The target is the FAD-binding FR-type domain of the probable electron transfer subunit of dihydroorotate dehydrogenase B (NAD(+)) from Methanocaldococcus jannaschii. The binder is a 121-residue nanobody, numbered sequentially along its chain rather than by an antibody convention.

Target sequence: EKPVICRIKEIIEESPTVKTFVVDKDFDFKPGQFAMLWLPGVDEKPFGFSSKNSFSVARVGEFTKKMHELKEGDIIGVRGPYGTYFEP

Starting nanobody: QVQLVETGGGSVQAGDSLTLSCAASERIDSLLEMGWYRQVPGKEREPVAALLIFEGTTNYADSVEGRFTISRDNAKNTMYLRMSSLKPEDTAVYYCAAIKLDSGRLVYQYWGQGTQVTVSS

Backbone model:
């Protein structure tokens, strides 16, 4: 399954160690689902959805440190939603 | 291929507790998610509890919130579902499930064989 190519349109600094990345595409996720976020040339890791078009990323390792170096206009890939979901 | 084997099912009385186990053929740390589903004859299989391995989050169906607890023992490659305050409506076949990211970047879900839980009033 190929990632959907998304452009980062906003980065929100939630705290010194957490950023929320808002992308230019919407995803129809359900509570409990996650996506695989892809940094071209780097790696791909799972993250929960913060909204239909956003992901909150804590800087805790190499991949997330590279995520935190991104700027508005940068490209990421998104695959999903995946995972068990529960009806609200 | 992840193999999942459930144990711990049985017949109990309403109000009793029961713990289900799910042994995995791989390290739990290598999976994206593990969880429990259940199915009553004539109805669709429904999710009960999920553990998002990559972030440590647990989620529960409203009908079991506060009564059931999902947990794991990484050393034993085993996931658990502790069910307390059981009700007749919890009677079902319970299935262990796991989600894995394969080396080909495919996301697969695997199922155990199921274990029967019967709760008598």
């Amino acid at each position: 399954e190929k990632p959907v190519i998304c452009r980062i349109k906003e980065i929100i600094e939630e705290s010194p160690t957490v950023k929320t990345f808002v992308v230019d595409k919407d995803f129809d996720f359900k509570p409990g689902q996650f996506a695989m976020l892809w940094l071209p040339g780097v790696d791909e890791k799972p993250f929960g959805f913060s909204s239909k078009n956003s992901f909150s990323v804590a800087r805790v390792g190499e991949f997330t440190k590279k995520m935190h170096e991104l700027k508005e206009g940068d490209i990421i890939g998104v695959r999903g939603p995946y995972g068990t979901y529960f009806e609200p | 291929q992840v193999q999942l084997v459930e144990t711990g099912g049985g017949s109990v009385q309403a109000g009793d507790s029961l713990t289900l186990s799910c042994a995995a053929s791989e390290r739990i740390d290598s999976l994206l998610e593990m969880g429990w589903y259940r199915q009553v004859p004539g109805k669709e299989r429904e999710p009960v509890a999920a553990l998002l391995i990559f972030e440590g989050t647990t989620n529960y169906a409203d009908s079991v919130e506060g009564r059931f607890t999902i947990s794991r023992d990484n050393a034993k490659n085993t996931m658990y579902l502790r069910m307390s305050s059981l009700k007749p409506e919890d009677t079902a076949v319970y299935y262990c499930a796991a989600i894995k990211l394969d080396s080909g970047r495919l996301v697969y879900q695997y199922w155990g064989q199921g274990t029967q839980v019967t709760v008598s009033s």

The site spans strands bearing Phe34, Met36, Glu44 to Gly48 and Arg79, together with loops bearing Gly32 and Tyr82 to Phe86. The nanobody meets it with all three CDRs and part of its framework. Every structure and every change in binding described here is a prediction, and none has been measured. Each step alters the baseline, the best design up to that point, and is compared with it.

The first replacement, A50L in CDR2, scores far below the starting design. Ala50 rests against the target's Thr84 and Phe86, whereas the leucine variant has no reliably predicted binding mode. The likely reason is that a methyl group already fills the available space, so a larger side chain keeps the surfaces apart. Alanine stays.

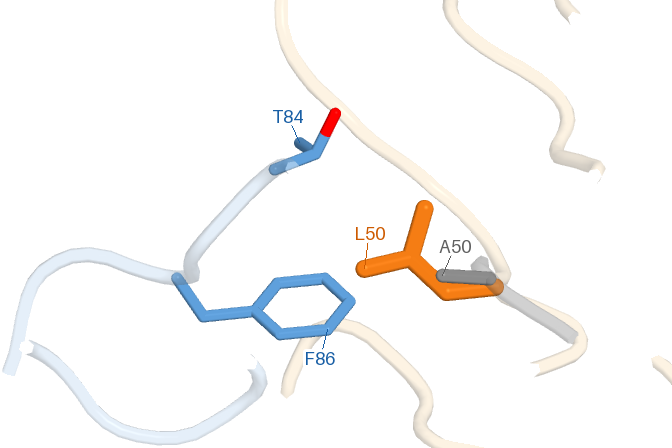
A50L beside the target's Thr84 and Phe86, with the old side chain in gray, the new one in orange and target residues in blue. Only one of the repeated predictions is pictured each time, with dashes for its possible hydrogen bonds; only those that persist from model to model count as bonds in the text.

F54V, also in CDR2, is expected to hurt binding severely. The phenylalanine ring lies against the target's Phe34, Pro46 and Phe47, of which valine reaches only Pro46. Other binder residues gain contacts: Leu32 with Met36, Leu52 with Phe34, and Glu55 through a hydrogen bond to the Gly48 backbone. These apparently cannot make up for the ring's broad nonpolar surface, and the baseline is unchanged.

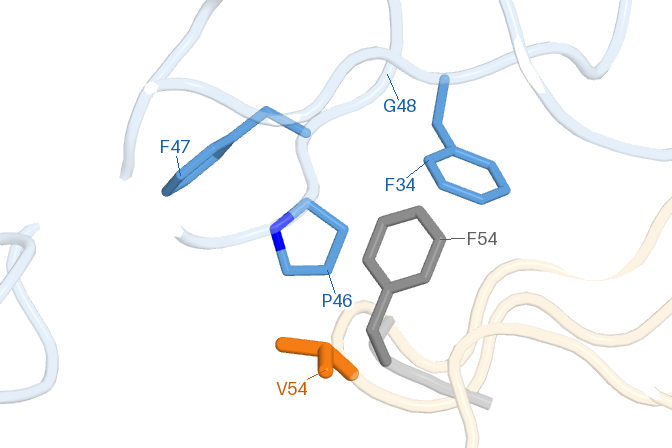
F54V with the target's Phe34, Pro46, Phe47 and Gly48.

With V107I in CDR3, the nanobody is expected to be a stronger binder. Both side chains lean on the target's Tyr82, and the binder's Leu52 now also meets Phe34. Isoleucine keeps the branched shape of valine while adding a carbon, which may let it fit the tyrosine ring more closely. This variant becomes the baseline.

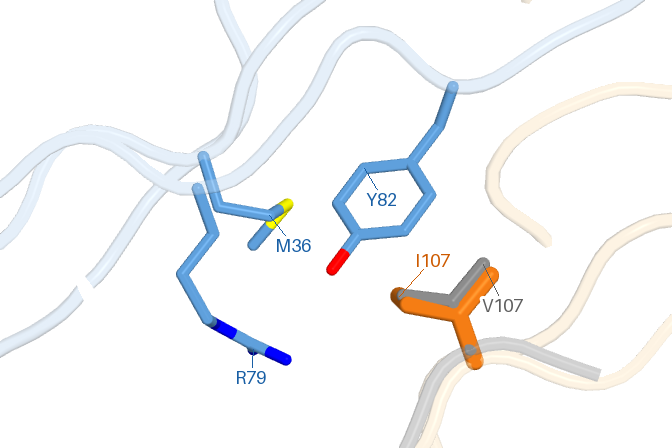
V107I with the target's Met36, Arg79 and Tyr82.

The pair N59S+R105Y scores far below that baseline. Ser59 still touches the target's Phe86, and Tyr105 keeps the backbone hydrogen bond to Arg79, so the contacts do not explain the drop. Position 59 becomes smaller and position 105 loses its positive charge, but their effects cannot be separated. Neither replacement is kept.

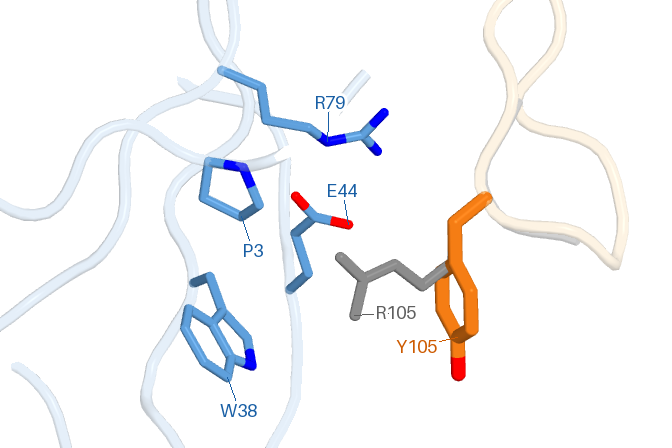
R105Y with the target's Pro3, Trp38, Glu44 and Arg79.

I99L in CDR3 is expected to make little difference. Isoleucine sits against the target's Gly83, while leucine, which branches farther from the backbone, turns to Phe34. The exchange of one nonpolar contact for another seems to be about even, and the baseline retains Ile99.

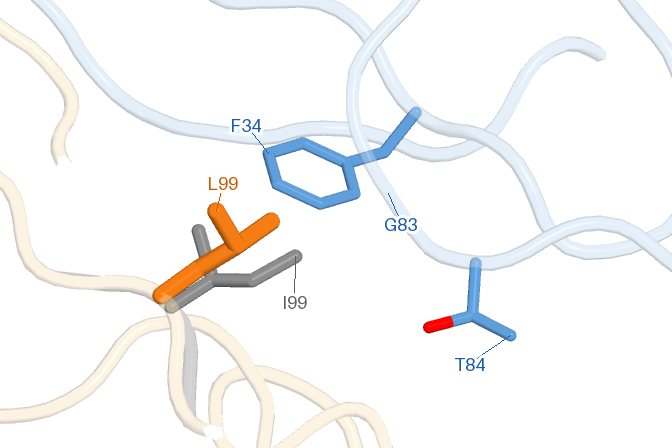
I99L with the target's Phe34, Gly83 and Thr84.

Combining F54N+I107Y is expected to give a much weaker binder. No dependable complex emerges, so only the old contacts can guide an explanation. Asparagine puts a small polar group where Phe54 covered the target's Phe34, Pro46 and Phe47, and tyrosine adds bulk next to Tyr82. Either could be responsible, and both are discarded.

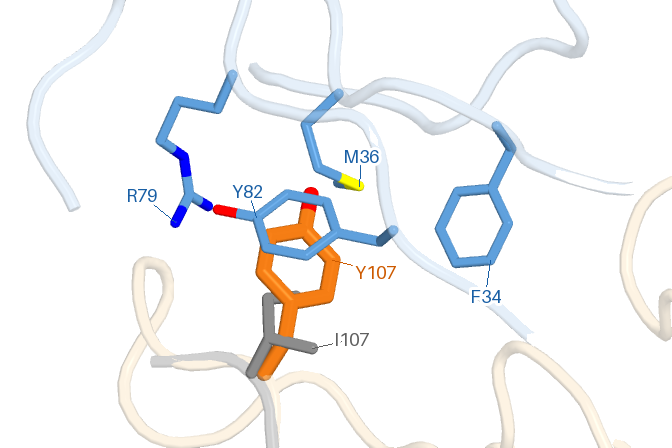
I107Y with the target's Phe34, Met36, Arg79 and Tyr82, the variant overlaid on the earlier design's pose.

R105E+I107R, which alters two CDR3 charges, scores far below the baseline. Glu105 loses the backbone hydrogen bond to the target's Arg79 and only grazes Glu1. Arg107 gives up Tyr82 without finding a stable partner. CDR2 also shifts, with Leu52 gaining Pro46 and Phe47 while Phe54 trades Phe34 for Lys45. The pair appears to loosen the hold of CDR3 and is dropped.

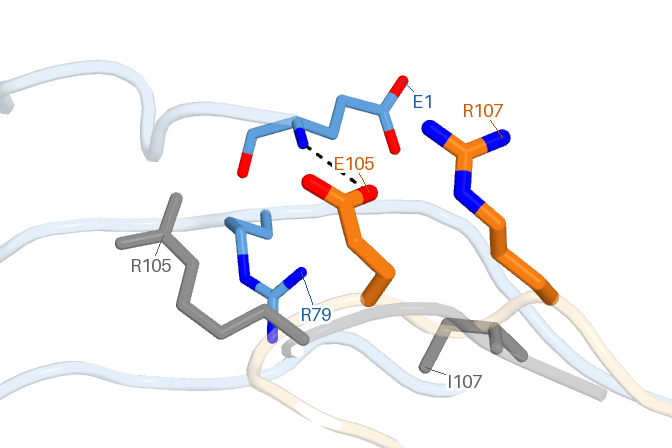
R105E+I107R with the target's Glu1 and Arg79, the old binder overlaid on the new pose.

The CDR2 replacement N59L is expected to hurt. Leucine keeps asparagine's contact with the target's Phe86 and adds Gly32. Elsewhere, the binder's Leu101 gains Met36, but Leu52 loses Phe34. A more hydrophobic residue beside Phe86 is therefore not necessarily an advantage, perhaps because it disturbs how the rest of CDR2 sits. Asn59 remains.

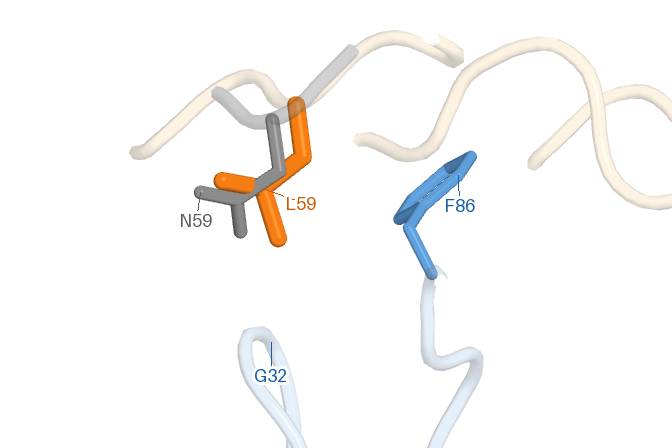
N59L with the target's Gly32 and Phe86.

With E33Y+R105E, the nanobody is expected to be a far weaker binder. Glu33 in CDR1 normally hydrogen-bonds to the target's Thr84, including its backbone, and Arg105 bonds through its own backbone to Arg79. The variant cannot be placed on the target with confidence. Replacing a carboxylate with a bulky ring plausibly disrupts the Thr84 bonds, although the charge reversal at 105 may contribute. The baseline stands.

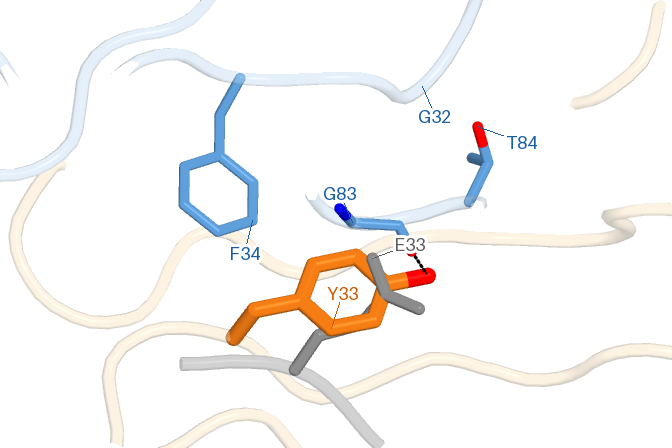
E33Y with the target's Gly32, Phe34, Gly83 and Thr84.

E33Y+I107G scores far below the baseline and likewise yields no trustworthy pose. Besides losing the carboxylate that faces the target's Thr84, it removes the side chain that met Tyr82. Tyr33 is common to this step and the previous one, which casts suspicion on it, but both of its partners also alter contact positions. Neither replacement is carried forward.

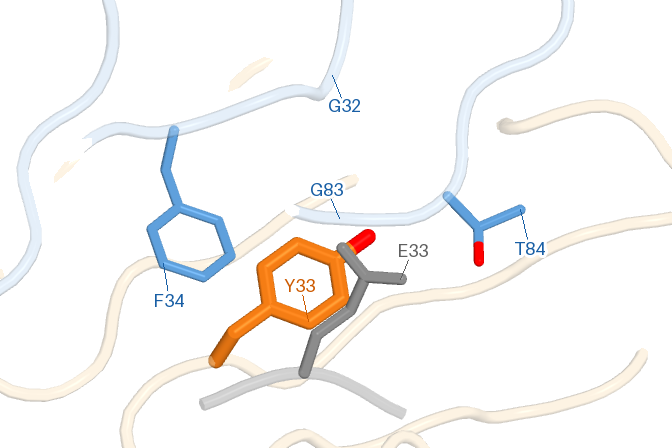
E33Y with the target's Gly32, Phe34, Gly83 and Thr84.

The combination E33A+L106R is expected to hurt binding. Alanine cannot make glutamate's hydrogen bonds to the target's Thr84 and merely brushes Phe34. In CDR3, Leu106 had only a marginal contact with Glu1, and arginine has no lasting one. The binder's Glu55 gains a bond to the Gly48 backbone, Asn59 reaches Gly32 and Ile99 reaches Phe34, yet the loss at Thr84 probably outweighs these. The pair is set aside.

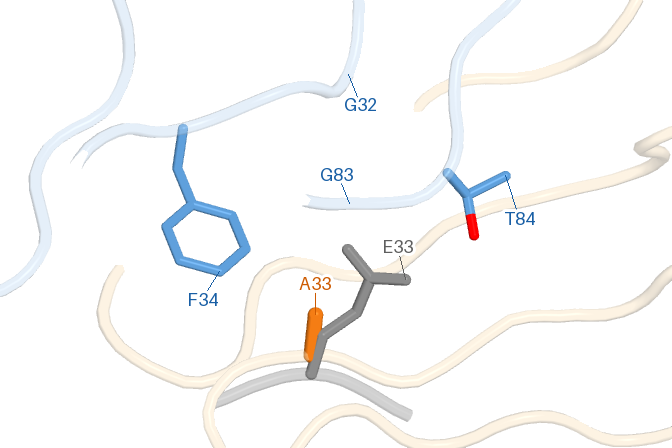
E33A with the target's Gly32, Phe34, Gly83 and Thr84.

L52I+L106Y scores below the baseline. In CDR2, Leu52 lies against the target's Phe34, whereas isoleucine only skims Gly32. Tyr106 has just glancing contacts with Glu1 and Arg79, and the framework residue Tyr37 stops packing against Thr84. Earlier branching at position 52 may cost the reach needed for Phe34, though this step does not isolate it. Both leucines are retained.

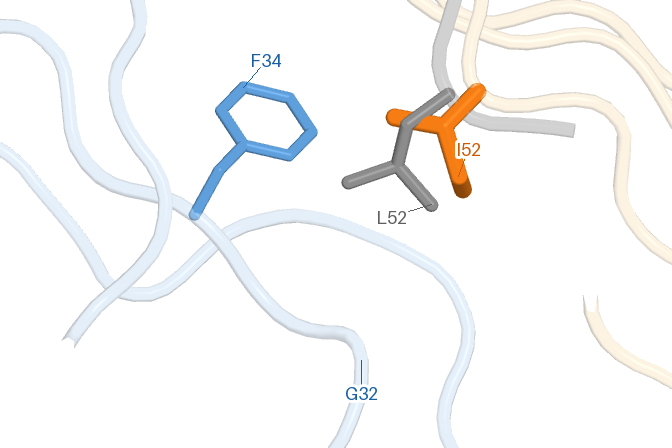
L52I with the target's Gly32 and Phe34.

E55T+I99L is expected to help. In CDR2, Glu55 hardly reached the target's Gly48, whereas threonine settles against Phe47, and Leu99 again moves from Gly83 to Phe34. The binder's Leu32 gains Met36, Glu33 gains Phe34 and Leu52 gains Pro46, while Phe54 leaves Phe34. Because I99L alone was about neutral on the same baseline, the gain points to Thr55, at least alongside Leu99. Its short, uncharged side chain probably suits an aromatic neighbour better than a carboxylate does. Both replacements enter the baseline.

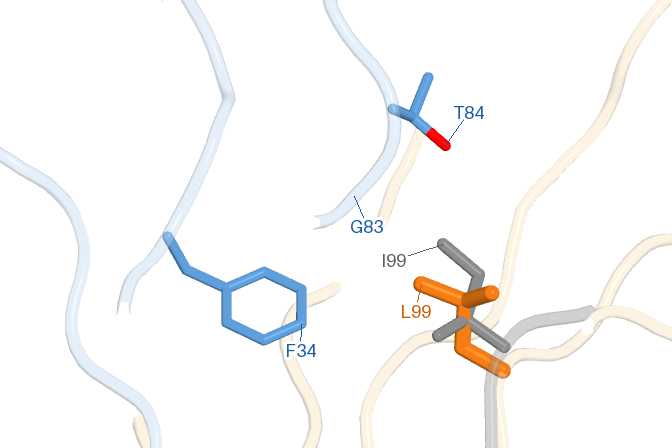
I99L with the target's Phe34, Gly83 and Thr84.

Adding L99D+I107H is expected to weaken binding greatly. The outgoing side chains rest on the target's Phe34 and Tyr82, and without them the prediction settles on no convincing arrangement. Burying aspartate against a phenyl ring would be costly, and histidine is flatter and more polar than isoleucine. Either may matter, and both are rejected.

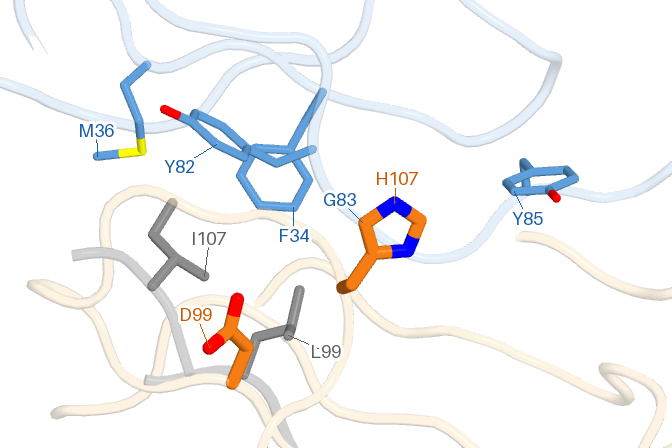
L99D+I107H with the target's Phe34, Met36, Tyr82, Gly83 and Tyr85, the variant overlaid on the earlier design's pose.

The pair L32I+L106R scores above the baseline. In CDR1, Ile32 keeps leucine's contacts with the target's Phe34 and Pro46 but lets go of Met36. Position 106 has no persistent partner before or after, although the neighbouring Arg105 now lies against the target's Glu44. The gain could come from a better fit at 32 or from an indirect effect on CDR3, and the contacts do not decide between them. Both replacements are carried forward.

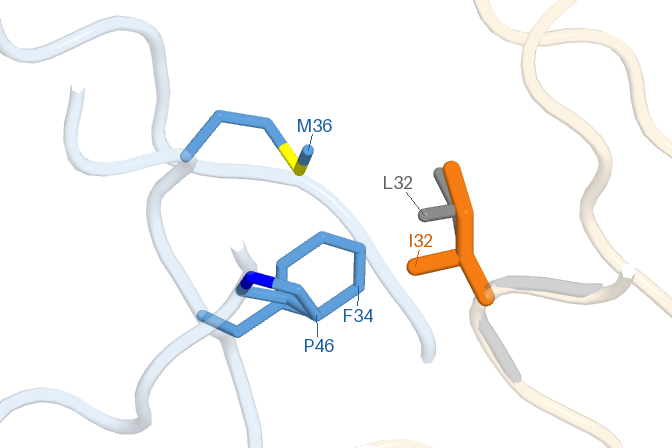
L32I with the target's Phe34, Met36 and Pro46.

F54W+N59K is expected to hurt substantially. By now Phe54 touches the target's Lys45, Pro46, Phe47 and Thr64. Tryptophan keeps these and adds Phe63, while Lys59 keeps Phe86 and adds a hydrogen bond to the Gly32 backbone. Their neighbours lose out, however: Ala50 parts from Phe86, and Leu52 and Thr55 from Phe47. The larger side chains may prop CDR2 away from the surface, and the baseline is unchanged.

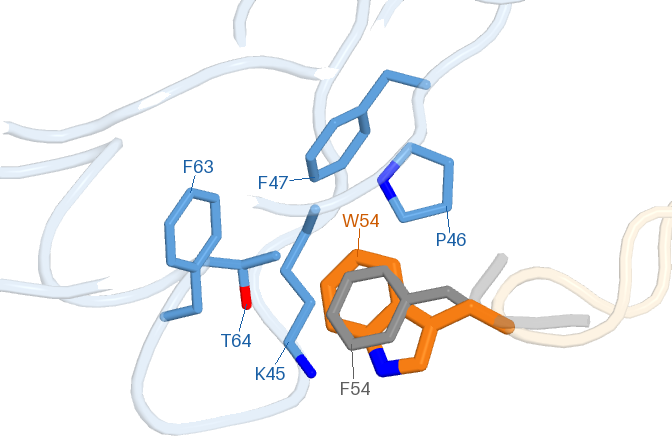
F54W with the target's Lys45, Pro46, Phe47, Phe63 and Thr64.

With I32L+E33D, the design scores far below the baseline. Leu32 regains the target's Met36, but Asp33 touches only Phe34 and loses glutamate's hydrogen bonds and packing with Thr84. The binder's Phe54 also leaves Thr64, and Arg105 moves away from both Glu44 and the like-charged Arg79. Since earlier baselines tolerated Leu32, aspartate is the likelier cause: it has the same charge as glutamate but seems too short to reach Thr84. The pair is not adopted.

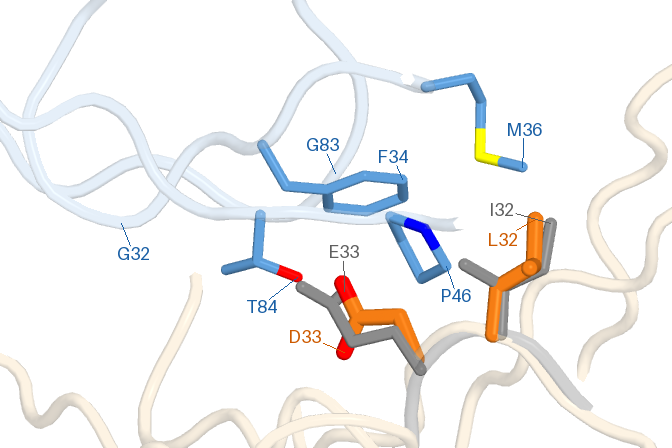
I32L+E33D with the target's Gly32, Phe34, Met36, Pro46, Gly83 and Thr84.

I32F+N59F is expected to produce a much weaker binder. Ile32 met the target's Phe34 and Pro46, and Asn59 met Phe86, but with rings at both positions the binding mode becomes uncertain. Crowding at either place is a plausible cause, even though the neighbours are aromatic. Neither replacement is kept.

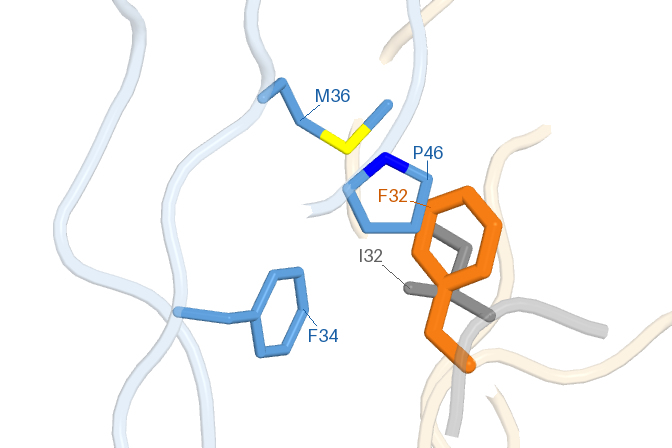
I32F with the target's Phe34, Met36 and Pro46.

The best design overall therefore carries L32I+E55T+I99L+L106R+V107I. It scores far above the starting nanobody, and its interface is predicted with confidence.

Final nanobody: QVQLVETGGGSVQAGDSLTLSCAASERIDSLIEMGWYRQVPGKEREPVAALLIFTGTTNYADSVEGRFTISRDNAKNTMYLRMSSLKPEDTAVYYCAALKLDSGRRIYQYWGQGTQVTVSS

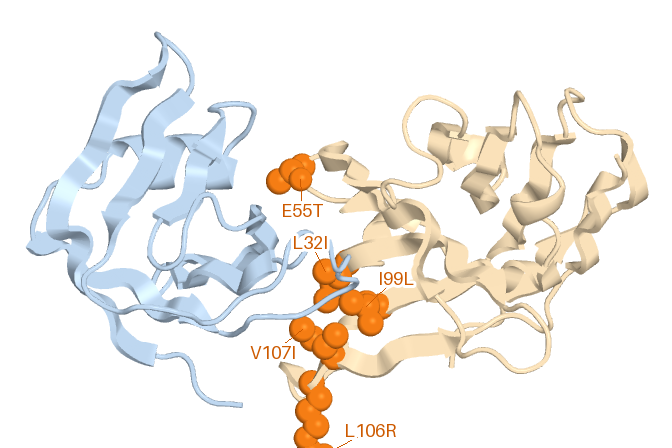
The whole final complex, with the target in pale blue, the binder in pale orange and the side chains that differ from the start as orange spheres.

On this target, the predictions favor closely fitted nonpolar side chains around a polar anchor. That anchor is the target's Thr84, hydrogen-bonded by the binder's Glu33 and Tyr37, and position 33 appears to need both the length and the carboxylate of glutamate. Nearby, the target's Phe86 is covered by the binder's Pro47, Ala50, Asn59 and Ala61. Position 50 is best left small, and no variant replacing Asn59 scores as well as its baseline.

The patch formed by the target's Phe34, Pro46 and Phe47 is best served by medium-sized aliphatic residues at binder positions 32, 52 and 99, phenylalanine at 54 and a compact threonine at 55. In CDR3, the predictions favor isoleucine at 107 against the target's Tyr82. They also favor keeping Arg105, which in the final model forms a salt bridge with Glu44 and a backbone hydrogen bond to Arg79, despite lying near that residue's positive charge. Position 106 accepts arginine but has no steady contact of its own.

The predictions argue against extra bulk at position 50 and against shrinking Phe54. With less certainty, because those replacements came in pairs, they also disfavor larger rings at 32, 33, 54 and 59, and polar or charged groups at 99 and 107. An added contact is no guarantee of better predicted binding, particularly when neighbouring residues lose theirs.